The target is human Mucin-6 (MUC6).

Target sequence: GHCSLEGGSFVTTFDARPYRFHGTCTYILLQSPQLPEDGALMAVYDKSGVSHSETSLVAVVYLSRQDKIVISQDEVVTNNGEAKWLPYKTRNITVFRQTSTHLQMATSFGLELVVQLRPIFQAYVTVGPQFRGQTRGLCGNFNGDTTDDFTTSMGIAEGTASLFVDSWRAGNCPAALERETDPCS

Starting minibinder sequence: GSAEEIRKLVEDAKKELEEARRLFEEAKRLAEEGNLEEAERLLTESILELLEAIFELREAARLAGDERLTEELERLAEELLKLIIEVFRLYVEIEREE

This is the structural model for those sequences.
Amino acid sequence: GHCSLEGGSFVTTFDARPYRFHGTCTYILLQSPQLPEDGALMAVYDKSGVSHSETSLVAVVYLSRQDKIVISQDEVVTNNGEAKWLPYKTRNITVFRQTSTHLQMATSFGLELVVQLRPIFQAYVTVGPQFRGQTRGLCGNFNGDTTDDFTTSMGIAEGTASLFVDSWRAGNCPAALERETDPCS
Amino acid sequence: GSAEEIRKLVEDAKKELEEARRLFEEAKRLAEEGNLEEAERLLTESILELLEAIFELREAARLAGDERLTEELERLAEELLKLIIEVFRLYVEIEREE
Repeated sequence: GHCSLEGGSFVTTFDARPYRFHGTCTYILLQSPQLPEDGALMAVYDKSGVSHSETSLVAVVYLSRQDKIVISQDEVVTNNGEAKWLPYKTRNITVFRQTSTHLQMATSFGLELVVQLRPIFQAYVTVGPQFRGQTRGLCGNFNGDTTDDFTTSMGIAEGTASLFVDSWRAGNCPAALERETDPCS
Repeated sequence: GSAEEIRKLVEDAKKELEEARRLFEEAKRLAEEGNLEEAERLLTESILELLEAIFELREAARLAGDERLTEELERLAEELLKLIIEVFRLYVEIEREE
């Protein structure tokens, strides 16, 4: 299964459903019982500096009971707030520089994350077949049916991306920095 | 209806592709002239335009009720992905020269 977070605040779910949203929060991208220690993958969006979108991806976070690994657009990787040199390893996770423009987080539990740092901060999530039908969040439910990919955190299938995305907010949303000019859609 | 929405999406994608090509050509000229920072900025803008166009083509394909139209729109989106790769390759070449 493949889920992408591309420039312009575009998302494509594990079931290949494309959508766009404009938000300035941390969102749950992927939750699954297949992730150890209550693991979750999260995406942080903030006000964009470019004219094509009001918001853009600024960080990807893997959170479990043991780790809070942050890969940010400033190219710094932290775990539990401490900056790490790459390659960086825990028992089940390795983060390394794949190319001059890409970082990879590889895991023993079937989750792979590739982050493009430049020119545009983007993320690509891959999960093994064991995740089929067992995912929740912005990447959808991975059940082969796009009609229910917009299922909220309360289990309600919505018809609009905005209600779906808002239901998956995680933690404090910092005050949005309102922009006076309207970026391109 | 859906036919009107599909036409608008395709029209917008065409405009964005045209702008992306213009930006790509201008970035090539700037790179040849040694203005590498501005070239990188234009390459980044070109990629953003192409992503917009790809999204619109994919949405149009999703709305299409006709298998041949769906396949054609998806094929066009694939062509734009190939162009993103070309733009990205030039970006990487320029970045290495800095």

All structures and outcomes here are computed predictions, and none has been confirmed by experiment.

Trial 1 is I84F/F88E. In this variant, predicted recognition of the target is far poorer than in the starting design. In binder helix 3, Phe88 originally rests against target Thr101 and Pro119, while Ile84 has no stable partner. The variant cannot be placed reliably on the target, so its contacts cannot show which substitution is responsible.

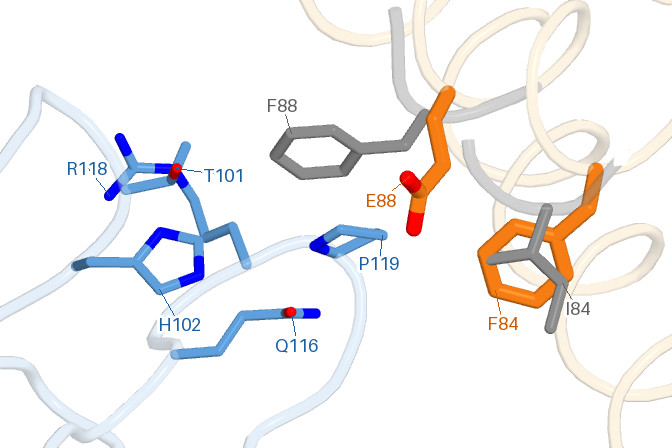
I84F/F88E near target Thr101, Gln116 and Pro119, with old side chains gray, new ones orange and target residues blue. Here and below, any dashes link polar atoms that lie close in one sampled model; the text counts only contacts that most of the models share.

Trial 2 is F88E/V92Y. Its affinity is estimated to be higher than that of the starting design. Binder Glu88 keeps the contact with target Pro119 and adds a hydrogen bond to Gln116. Where binder Val92 only grazes target Thr101, the longer Tyr92 lies against Thr101 and Pro119 and hydrogen-bonds to Gln116 and the Arg118 backbone. These added bonds plausibly help, and both substitutions are carried forward.

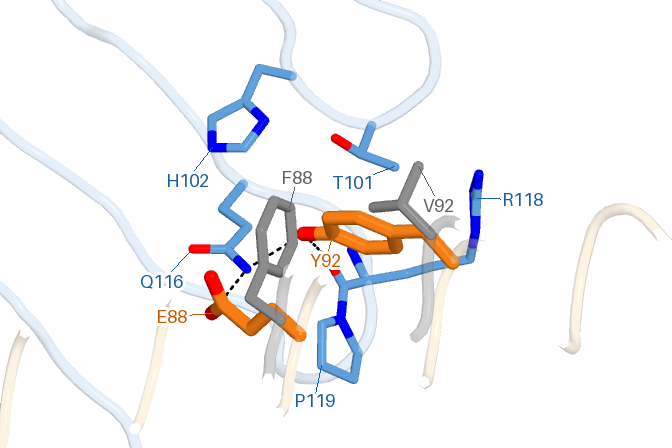
F88E/V92Y beside target Thr101, Gln116, Arg118 and Pro119.

Trial 3 is I84L/Y92V, for which predicted binding deteriorates sharply. Binder position 84 makes no lasting contact as either isoleucine or leucine, while the return to Val92 removes the tyrosine's packing and both its hydrogen bonds. That loss is the likelier cause, and Tyr92 stays.

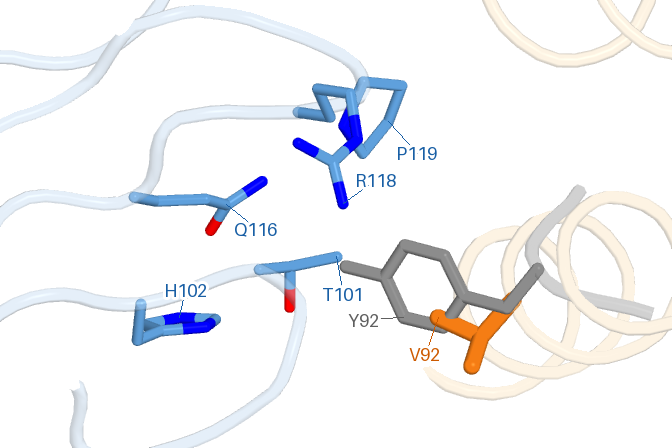
Y92V beside target Thr101, Gln116, Arg118 and Pro119.

Trial 4 is Y92V/E95Y. Judged against the best design so far, it confers greatly diminished predicted binding. Binder Tyr95 still touches target Arg118 and hydrogen-bonds to it, but a neutral side chain cannot keep the glutamate's salt bridge. The binder also gives up the Tyr92 contacts, so either loss may contribute. Neither substitution is kept.

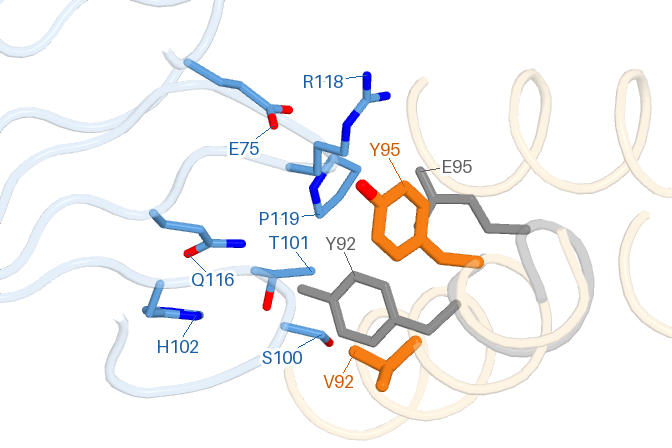
Y92V/E95Y with target Ser100, Thr101, Gln116 and Arg118.

Trial 5 is L81R/Y92V. Modelled binding strength seems higher than for the best design so far. Leu81, in binder helix 3, has no regular partner, but the long, positively charged Arg81 forms a salt bridge with target Glu6. Binder Arg58 also gains a hydrogen bond to target Thr12. These gains appear to outweigh the contacts lost with the tyrosine, and the design now carries Arg81, Glu88 and Val92.

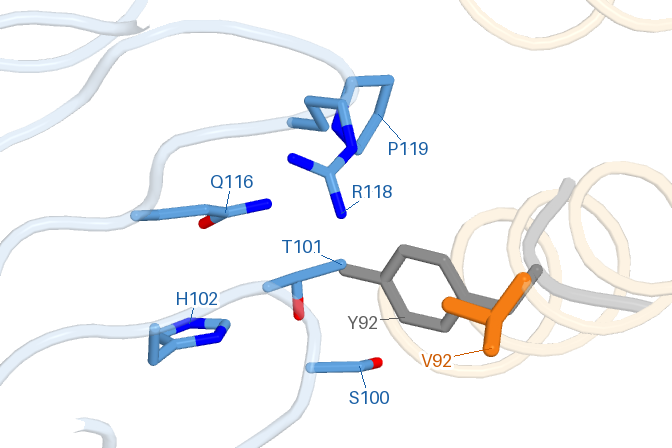
Y92V with target Ser100, Thr101, Gln116 and Pro119.

Trial 6 is F55W/R81L. Here, predicted recognition is far poorer than in the best design so far. Phe55, in binder helix 2, sits against target Phe10, Pro18 and Tyr19, and the larger tryptophan also reaches Val11 and Thr12. However, the bridge from binder Arg81 disappears, and binder Leu51 loses contact with target Glu6 and Phe10. The missing charge, a bulky ring disturbing its neighbours, or both could be responsible. The pair is dropped.

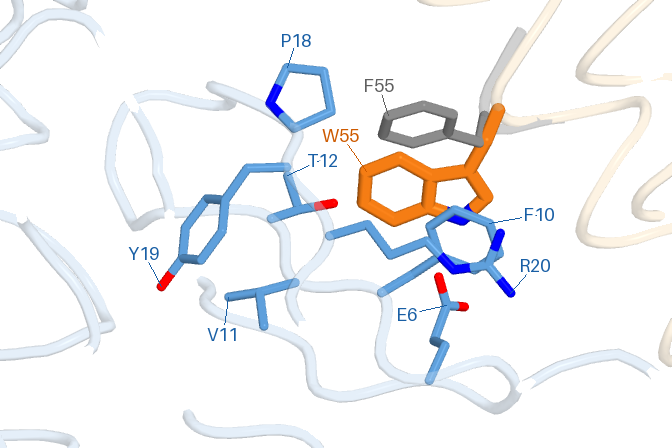
F55W among target Phe10, Val11, Thr12, Pro18 and Tyr19.

Trial 7 is R81L/V92I. Its affinity is estimated to be lower than that of the best design so far. Binder Ile92 meets target Thr101 more fully than valine does, and binder Arg58 takes over the pairing with target Glu6. Neither seems to make up for removing Arg81, which stays in the design.

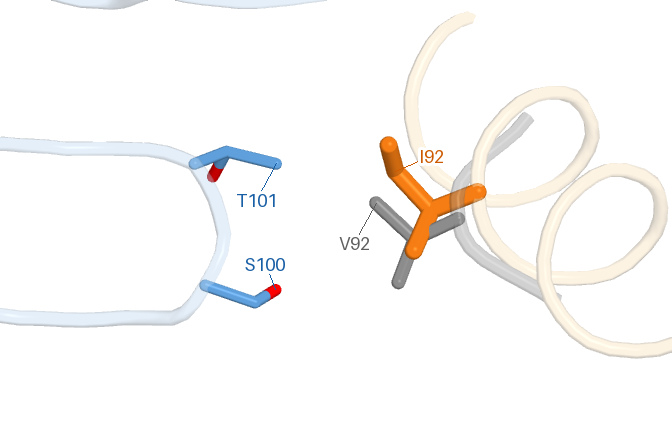
V92I next to target Ser100 and Thr101.

Trial 8 is R81L/E95L/R96E, for which binding is expected to deteriorate. Binder Leu95 retains contact with target Arg118 without the charge pairing, and binder Glu96, replacing an unengaged arginine, merely brushes target Ser100. With Arg81 also gone, the binder loses two salt bridges, which may explain the decline even though its Arg58 again pairs with target Glu6. All three substitutions are set aside.

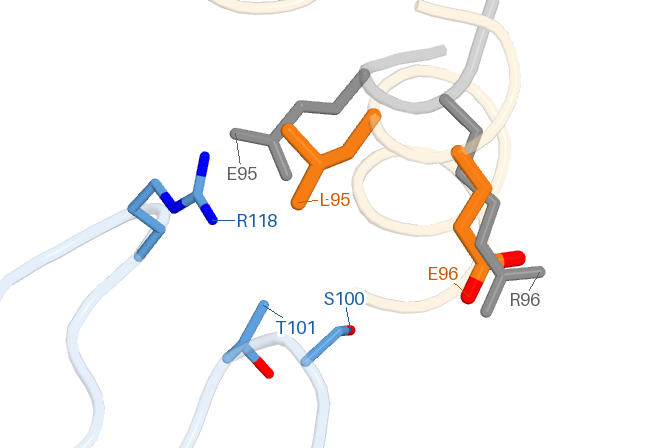
E95L/R96E near target Ser100, Thr101 and Arg118.

Trial 9 is L48Y/E59L/E88M. Judged against the best design so far, it confers slightly improved predicted binding. Tyr48, in binder helix 2, covers the same target residues as the leucine: Gly7, Val50, His52 and Ile120. Binder Met88 trades the hydrogen bond to target Gln116 for packing and stays against Pro119, while binder position 59 only skims target Pro18 before and after. Elsewhere, binder Thr44 gains contact with target Pro119, and binder Arg62 with target Arg17 and Pro18. A snugger fit may explain the small gain, though no single substitution can be credited. All three are carried forward.

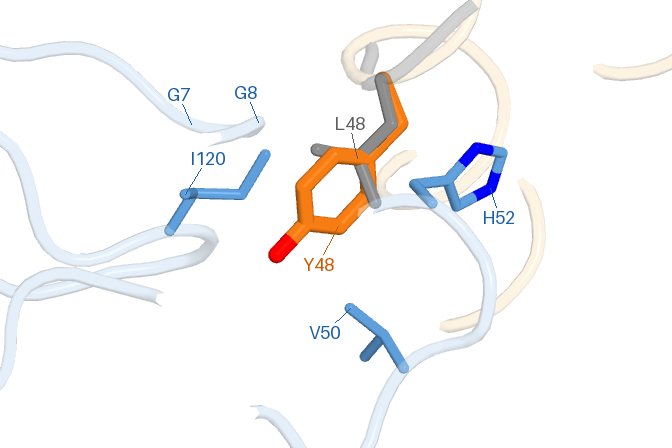
L48Y among target Gly7, Val50, His52 and Ile120.

Trial 10 is V92Y. Computed binding strength seems about level with the best design so far. Binder Tyr92 again replaces a glancing contact with packing against target Thr101 and Pro119 and a hydrogen bond to the Arg118 backbone, but this time makes no bond to Gln116. Binder Thr44 and Tyr91 also lose contact with target Pro119 and Arg118, respectively. The tyrosine's value apparently depends on the rest of the binder, and Val92 stays.

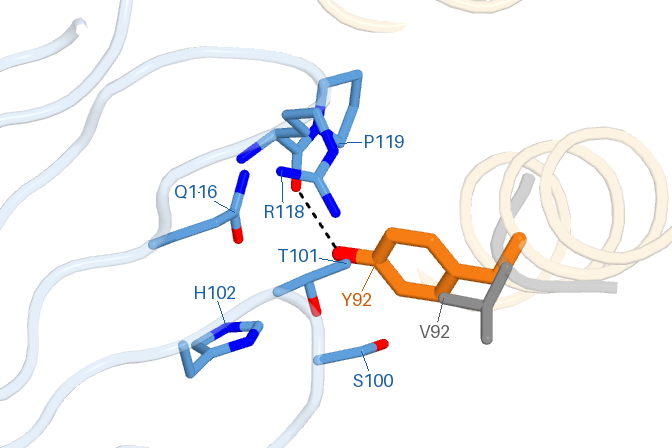
V92Y beside target Thr101, Gln116, Arg118 and Pro119.

Trial 11 is E56A/R62Y. In this variant, predicted recognition is roughly equal to that of the best design so far. Arg62, in binder helix 2, hydrogen-bonds to target Thr146 but lies close to the like charge of target Arg17. Tyrosine removes that repulsion, hydrogen-bonds to Arg17 and touches target Pro18, Thr146 and Cys184. Binder position 56 has no consistent contact either way. The contacts do not explain why this brings no gain, and the design is unchanged.

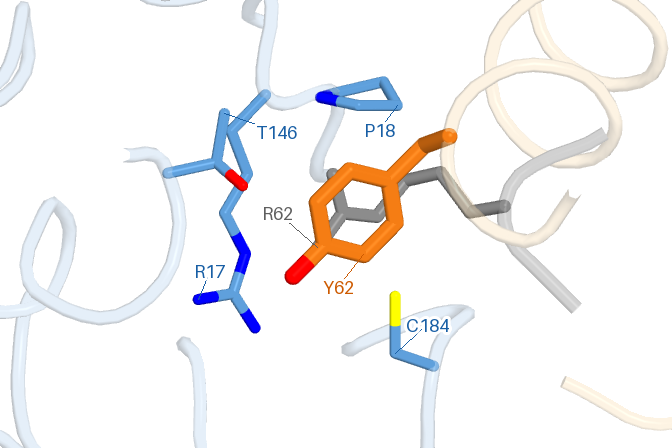
R62Y with target Arg17, Pro18, Thr146 and Cys184.

Trial 12 is R62Y/R81L, for which predicted binding persists essentially unchanged. Binder Tyr62 rests on target Arg17, Pro18 and Thr146, and binder Arg58 replaces Arg81 as the partner of target Glu6. Earlier variants that gave up Arg81 fare worse, so either relief of the repulsion offsets its loss or this binder depends on it less. Neither substitution is adopted.

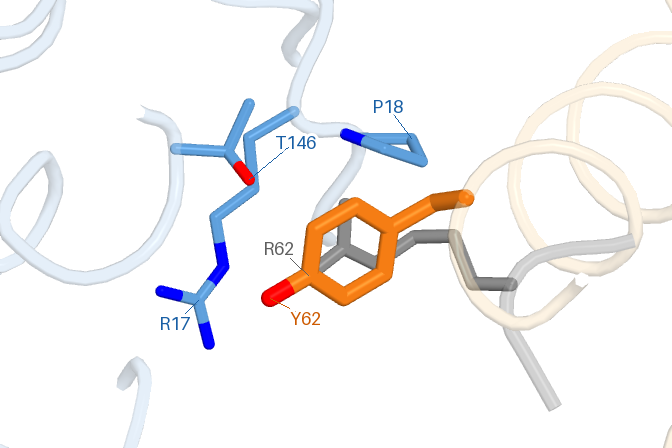
R62Y beside target Arg17, Pro18 and Thr146.

Trial 13 is I47L/L51W. Its affinity is estimated to be close to that of the best design so far. In binder helix 2, position 47 shifts from target Ile120 to Pro119. Binder Trp51 keeps the leucine's contacts with target Glu6, Gly7 and Phe10 and adds a hydrogen bond to Gln122. Binder Thr44 and Tyr48, however, lose target Ile120 and Gly7, respectively, perhaps cancelling the benefit. The pair is not kept.

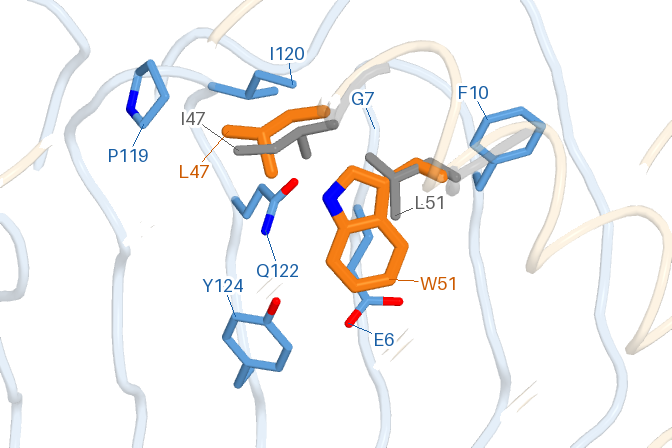
I47L/L51W among target Glu6, Phe10, Pro119, Ile120 and Gln122.

Trial 14 is L51W alone. Judged against the best design so far, it confers no appreciable change in predicted binding. The bond to target Gln122 reappears, as do the losses at binder Thr44 and Tyr48. This suggests that the large ring gains its contact at its neighbours' expense, and the binder keeps Leu51.

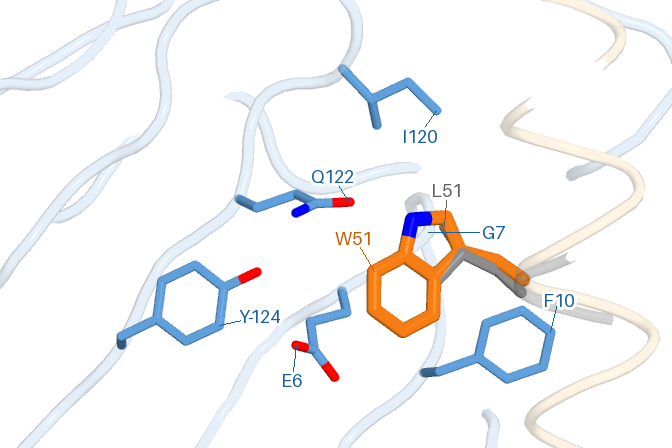
L51W among target Glu6, Gly7, Phe10 and Gln122.

The best design overall comes from trial 9. It differs from the start by L48Y/E59L/L81R/F88M and is predicted to bind far better.

Final sequence: GSAEEIRKLVEDAKKELEEARRLFEEAKRLAEEGNLEEAERLLTESIYELLEAIFELRLAARLAGDERLTEELERLAEELRKLIIEVMRLYVEIEREE

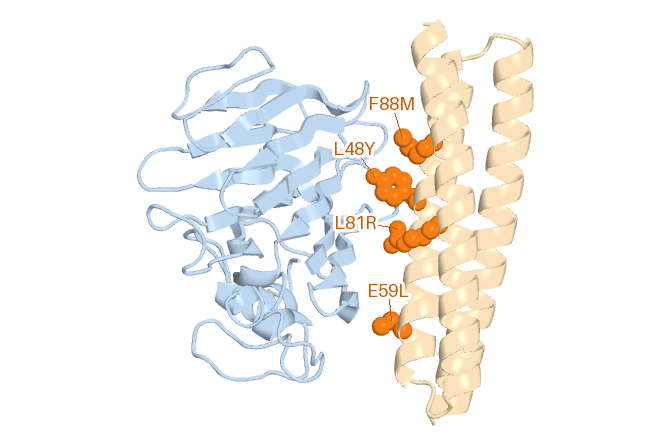
The final complex, with the target pale blue, the binder pale orange and the side chains of L48Y/E59L/L81R/F88M as orange spheres.

Against this target, the predictions favor a hydrophobic face bordered by complementary charges. On binder helix 2, Thr44, Ile47 and Tyr48 gather around target Ile120, while binder Leu51 and Phe55 cover target Phe10. On helix 3, binder Met88 and Tyr91 lie against target Pro119. Around them, binder Glu52, Arg81 and Glu95 pair with target Arg20, Glu6 and Arg118, respectively. The roles of binder Thr44, Glu52 and Tyr91 rest on modelled contacts alone, since no trial varies them.

The predictions lean toward a long positive side chain at binder position 81 and an acidic one at 95, although both are tested only alongside other substitutions. Position 88 accommodates methionine or glutamate, and 62 accepts arginine or tyrosine. Tyrosine at 92 appears useful in the earlier binder lacking Arg81, but valine suffices in the final one. The predictions argue against I84F paired with F88E and, in most settings, against trading a salt bridge for an uncharged contact. They give no reason to add bulk for its own sake: tryptophan at 51 or 55 touches more of the target, yet no variant carrying it comes out ahead.